The starting design was an 85-residue minibinder that laid its second and third helices against the molybdopterin synthase sulfur carrier subunit from leotiomyceta.

Target sequence: MSSSKVPTGHFKILYFASASSYTLKDSEVLPAPLPIAKLFDTLDERYRGMKGKVLESCLVTVNLEYVDVPEVAHVETASDYIICEGDEVAIIPPVSSG

Starting binder sequence: GPAERALRAFARAIDAMVDGNVAVIRDLKPRASRAELDEAFSRITAQVRMIRDAIPDDTRDSRRHKREVVKGVLRFAHRFNEIVR

Backbone model:
Amino acid sequence: MSSSKVPTGHFKILYFASASSYTLKDSEVLPAPLPIAKLFDTLDERYRGMKGKVLESCLVTVNLEYVDVPEVAHVETASDYIICEGDEVAIIPPVSSG
Amino acid sequence: GPAERALRAFARAIDAMVDGNVAVIRDLKPRASRAELDEAFSRITAQVRMIRDAIPDDTRDSRRHKREVVKGVLRFAHRFNEIVR
Repeated sequence: MSSSKVPTGHFKILYFASASSYTLKDSEVLPAPLPIAKLFDTLDERYRGMKGKVLESCLVTVNLEYVDVPEVAHVETASDYIICEGDEVAIIPPVSSG
Repeated sequence: GPAERALRAFARAIDAMVDGNVAVIRDLKPRASRAELDEAFSRITAQVRMIRDAIPDDTRDSRRHKREVVKGVLRFAHRFNEIVR
């Protein structure tokens, strides 16, 4: 059996639709912990332009729960939430109109 | 008991909805650009999210129903990726 499980100290991220098109991946693992507020900047460092082209207004789930990702306007939620080792994060791009 | 039967019936309804949406994507694929498929994905997942948002978050049973909707969205999303790959 191949080792496709999440390595110690990492979380799994899933990309769908335009996020999958942009990254050319369905999934990958990233180092944990990671504050949710840093998620989009971390992805933009790995995939130049992704924040502005894909991640704006994306819906994000962590372990089957939608989570607000504050990019400036909603700091009270993001400052406390930490993506932990073993978590599963999904990037679900928004409806194109908005 | 009745609560478990209701949850199983809801889960089956979500599964049927996912299967229907997968069929829509499969039928669309031969004549749609990838951008059009991605847009259809986003429209479908937004509609399913509205279903989740309509469910109260005040009881264990309500929260279990909401989790079934999110599981459905993710199952649809995985099936979508398989189709467009």

On binder helix 2, F41 rested against target F16, A17 and I92, while S42 met the target loop from P93 to V95. Helix 3 ran from target L64 and Y66 across F16, and just beyond it binder R85 paired with target D26. All structures and effects on binding here are a model's predictions, presumably reasonable but never measured.

The first mutant, S42I, was compared with the starting design, and the predicted advantage in binding lay with the start. The serine had hydrogen-bonded to the backbone of target P93 and P94 and leaned on V95. With isoleucine, the binder could not be placed reliably, suggesting that a larger, branched side chain fitted poorly beside this loop. The start remained the working design, the best so far and the basis for the next mutant.

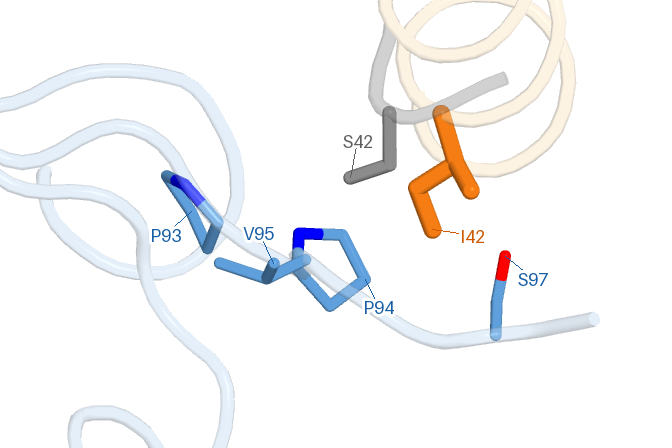
S42I beside target P93, P94, V95 and S97, with the old side chain gray, the new one orange and the target's residues blue. The close-ups each come from a single predicted structure, whose polar contacts are dashed; the description keeps to bonds found in a majority of the models.

Introduced into helix 2, E39N was a predicted improvement for binding. Both glutamate and asparagine only grazed target S96, and elsewhere binder N81 stopped resting against target D26. The replacement removed a negative charge and shortened the side chain, but the contacts did not explain the gain. E39N was carried forward.

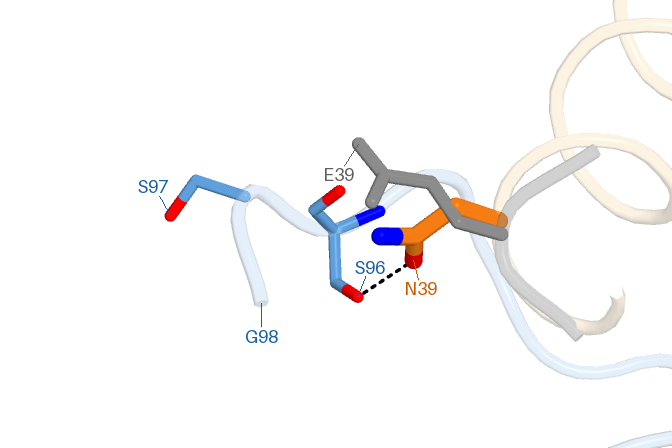
E39N beside target S96, S97 and G98.

When N81T was introduced into helix 3, the computed verdict for binding was severe impairment. The asparagine had hydrogen-bonded to the backbone of target Y15 and lain against F16, whereas the mutant had no dependable bound arrangement. Threonine is shorter and branches close to the main chain, so it probably could not reach the target strand as the amide had. N81 was kept.

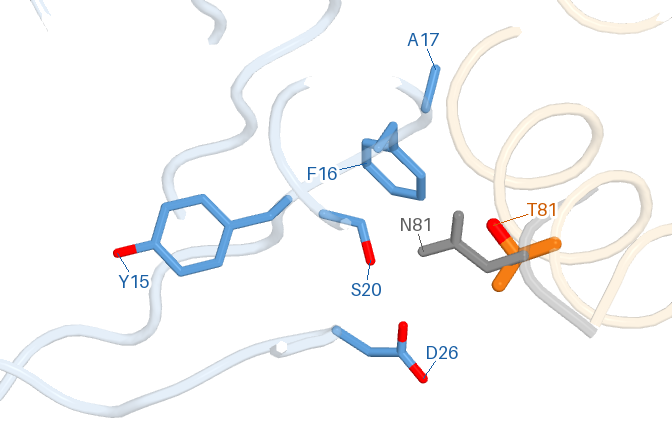
N81T with target Y15, F16, A17, S20 and D26.

With V70R, the complex was expected to form far less readily. On helix 3, the valine had nestled against target L64 and Y66, a hydrophobic pair suited to a compact nonpolar partner. A long, charged arginine presumably matched neither the space nor the chemistry, and the binder's position became uncertain. Valine stayed.

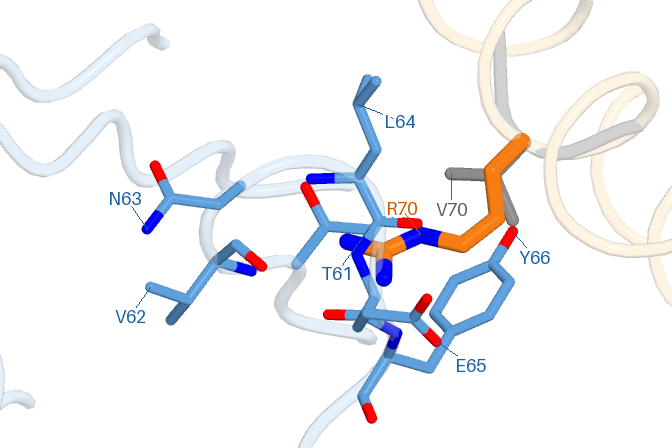
V70R, laid onto the earlier design's pose, beside target T61 through Y66.

R67E, also on helix 3, made the binder a weaker partner in the prediction. The arginine had formed a salt bridge with target E65, while the glutamate found no lasting contact. In this design, losing the charge pair with nothing in its place was the likely cost, and R67 was retained.

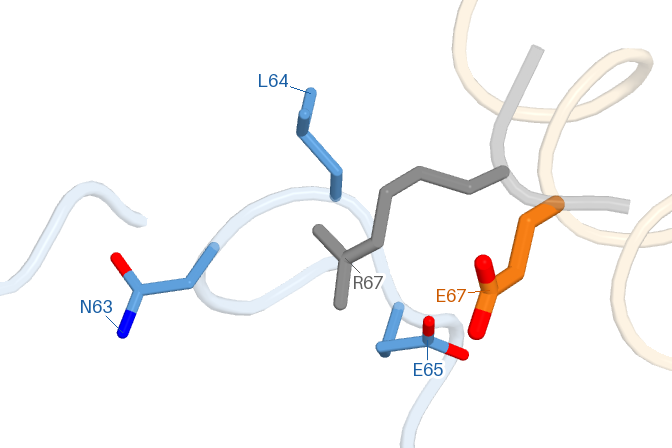
R67E near target N63, L64 and E65.

The H78K mutant was predicted to associate with the target about as readily as the working design. The histidine, on helix 3, had covered target L14 and F16. Lysine kept F16, gave up L14 and formed a salt bridge with target E88. The exchange of packing for a charge pair appeared roughly even, and it was not adopted.

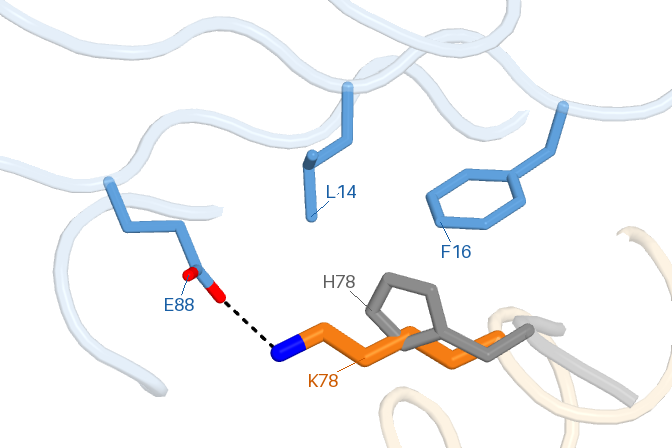
H78K with target L14, F16 and E88.

Set against the working design, R49W on helix 2 gave a tie in predicted binding. Tryptophan kept the arginine's contact with target L59 and added Y66. Binder F41 also gained target P93, and binder N81 bonded to the backbone of target A17. However, binder F41, T45 and V70 lost their contacts with target F16, I92 and Y66, respectively. The large ring seemed to redistribute the packing without net benefit, so it was set aside.

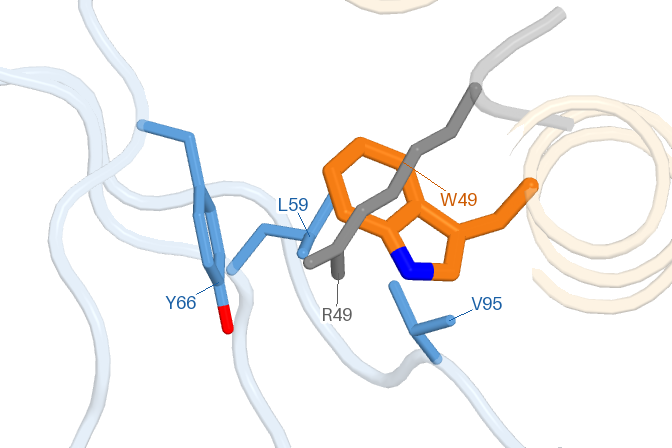
R49W with target L59, Y66 and V95.

Placed in helix 2, S42Y was a large setback for modelled binding. The serine had bonded to the backbone of target P93 and P94 while touching P94 and V95, but tyrosine yielded no trustworthy complex. Tyrosine also carries a hydroxyl, though at the end of a bulky ring. Together with the isoleucine result, this pointed to a shortage of room, and the mutant was dropped.

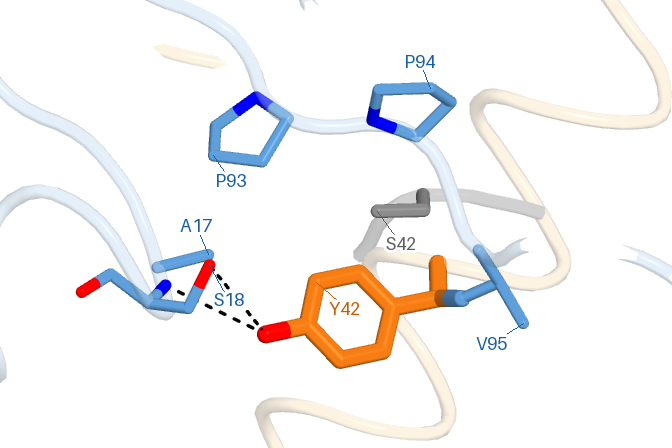
S42Y among target A17, S18, P93, P94 and V95.

When R49K was introduced, the verdict for predicted binding was improvement. The arginine had rested on target L59, and lysine reached both L59 and Y66. Its flexible hydrocarbon stem may have settled well across the two. Tryptophan had also reached Y66 without benefit, so lysine's advantage perhaps lay in doing so while keeping the positive charge and leaving other contacts intact. R49K joined E39N in the working design.

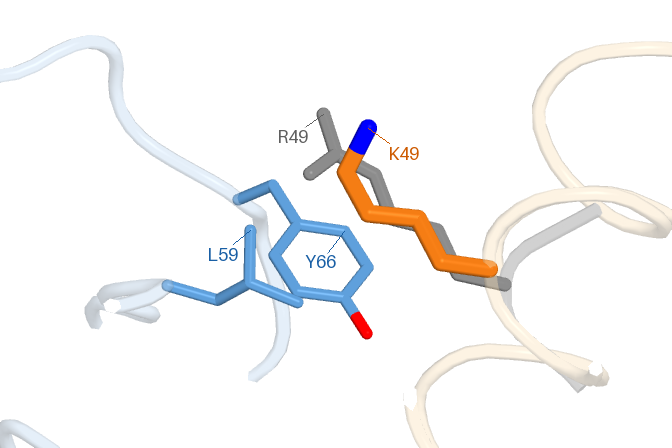
R49K beside target L59 and Y66.

After the replacement R85F, the complex was computed to form much less readily. The binder's terminal arginine had made a salt bridge with target D26, whereas phenylalanine lay against target A17, S20 and S21. An aromatic ring on this small, partly polar patch was apparently a poor substitute for the charge pair. R85 remained.

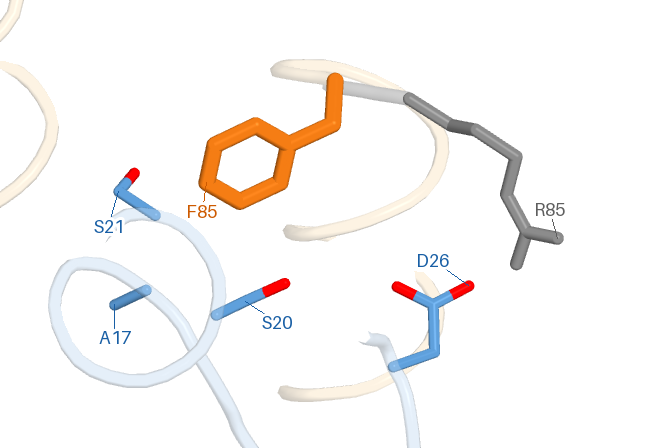
R85F with target A17, S20, S21 and D26.

A77I sharply lowered the binder's predicted affinity. The alanine's methyl group had sat directly against target F16, and with isoleucine no reliable placement emerged. Helix 3 probably passed so close to the aromatic ring that extra bulk, even hydrophobic bulk, held the surfaces apart. Alanine was kept.

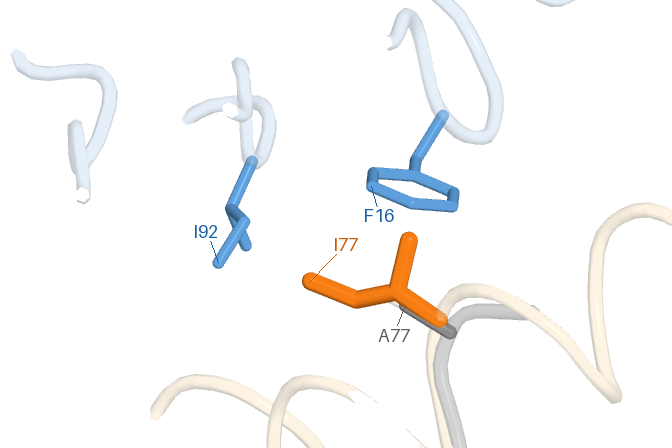
A77I, laid onto the earlier design's pose, with target F16 and I92.

The S42G mutant was predicted to associate far more readily than the working design. The serine had hydrogen-bonded to the backbone of target P94 and pressed on P94 and V95, while glycine only brushed P93, P94 and V95. The gains appeared elsewhere: binder N39 bonded to the backbone of target S96, binder H78 contacted target L14, and binder N81 bonded to target D26. Removing the side chain plausibly let both helices seat better, consistent with the cost of isoleucine and tyrosine here. S42G was carried forward.

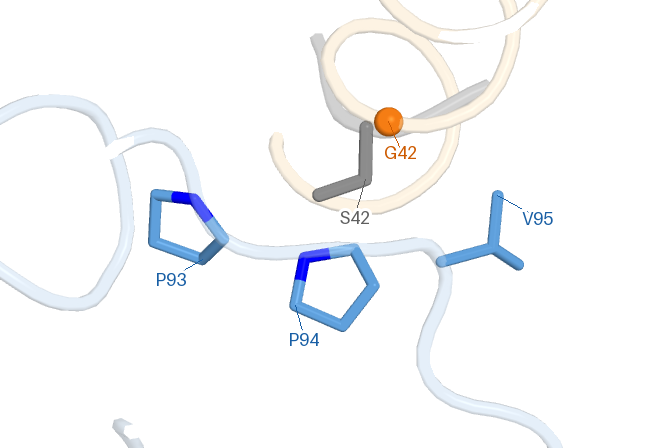
S42G beside target P93, P94 and V95.

Between F80L and the working design, the predicted advantage went to the working design by a wide margin. The phenylalanine, on helix 3, had contacted target A17, and the leucine mutant could not be positioned with confidence. Leucine preserved the nonpolar character but may have lacked the ring's reach and flat surface. F80 stayed.

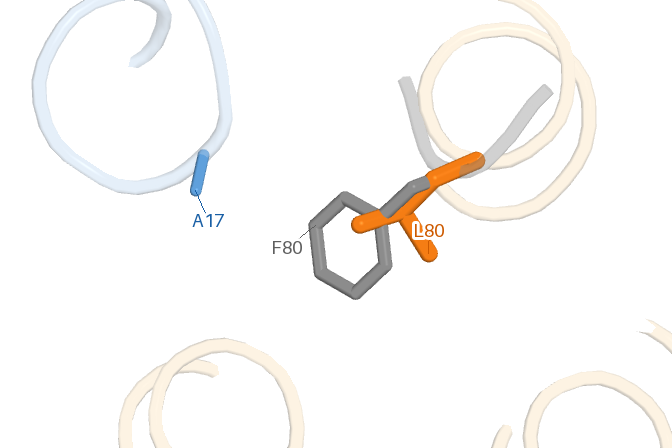
F80L, laid onto the earlier design's pose, near target A17.

Introduced into helix 3, V73W was a major setback for computed binding. The valine had scarcely reached target Y66 and I92. Tryptophan lay against target F16 and I92, and binder L74 also gained F16. Yet binder D38 lost target S18, binder V70 lost target Y66, and binder N39 lost its bond to target S96. The ring probably acted as a wedge, making local contacts at the expense of the wider fit, and it was rejected.

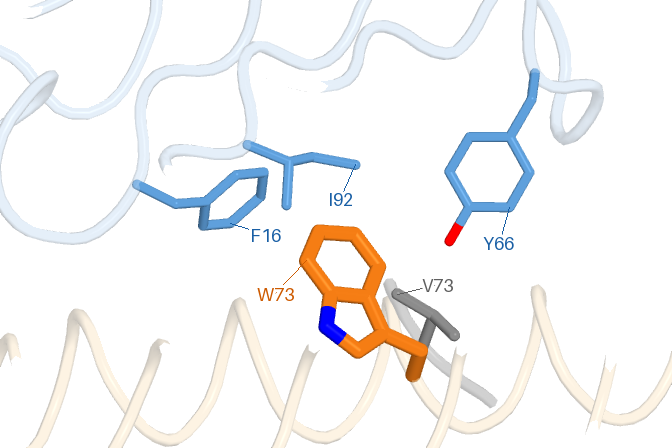
V73W with target F16, Y66 and I92.

When R67E was introduced again, now alongside K49 and G42, the verdict was essentially no change in predicted binding. The salt bridge to target E65 disappeared, as did the contact between binder L74 and target L64. This time, however, both arginine and glutamate at position 67 rested on L64. That contact, or a better-seated interface overall, may have made the charge pair dispensable. The working design kept R67.

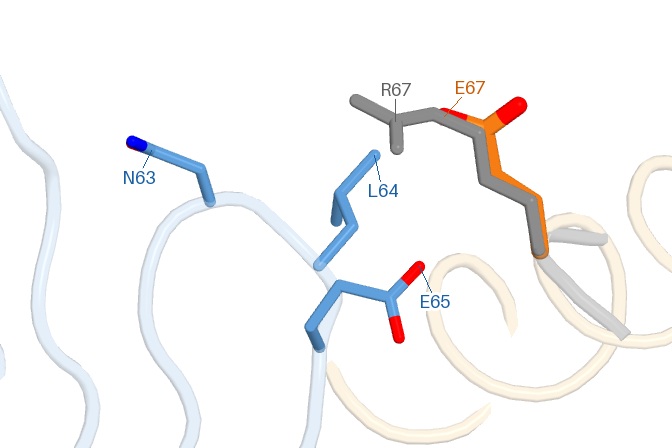
R67E beside target N63, L64 and E65.

With K49E, the complex was expected to form less readily. Glutamate kept the lysine's contacts with target L59 and Y66 and even hydrogen-bonded to Y66, but binder H78 lost target L14. That loss, or the cost of holding a carboxylate against a largely nonpolar patch, may have outweighed the new bond. Lysine was retained.

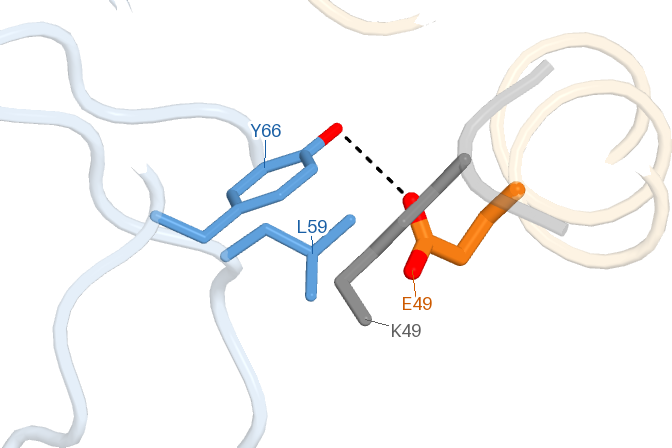
K49E beside target L59 and Y66.

The best design overall combined E39N, S42G and R49K. It was predicted to bind far better than the start, and its interface was modelled with confidence.

Final binder sequence: GPAERALRAFARAIDAMVDGNVAVIRDLKPRASRAELDNAFGRITAQVKMIRDAIPDDTRDSRRHKREVVKGVLRFAHRFNEIVR

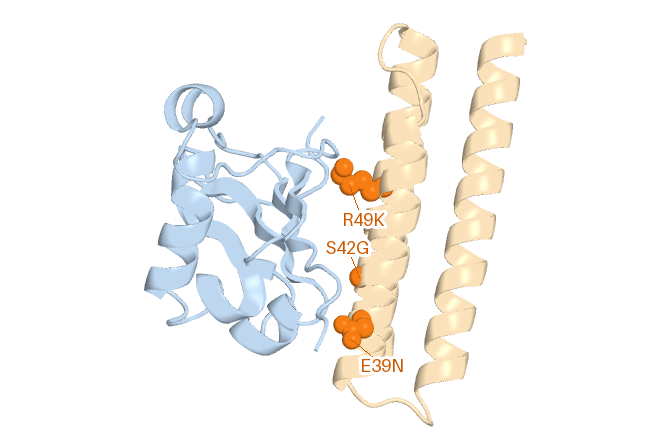
The whole final complex, with the target pale blue, the binder pale orange and the side chains that differ from the start as orange spheres.

The predictions favored a binder that covered target F16, A17 and I92 with closely fitted side chains. Binder F41, which was never varied, touched all three, supported by a small alanine at 77 and an aromatic ring at 80. Asparagine at 81 supplied hydrogen bonds to the target backbone. Compact, nonpolar V70 suited target L64 and Y66, and lysine was the best residue tried at 49, across target L59 and Y66. Facing the target's P93 to V95 loop, glycine was strongly preferred at 42, and nearby asparagine was preferred to glutamate at 39.

The predictions disfavored added bulk at binder positions 42, 73 and 77, arginine at 70 and glutamate at 49. They also favored arginine over phenylalanine at 85, although its salt bridge was not among the final contacts. Position 78 accepted histidine or lysine, and the value of a positive charge at 67 depended on the rest of the design. Above all, they favored side chains that appeared to let both helices sit well, even at the price of a local contact.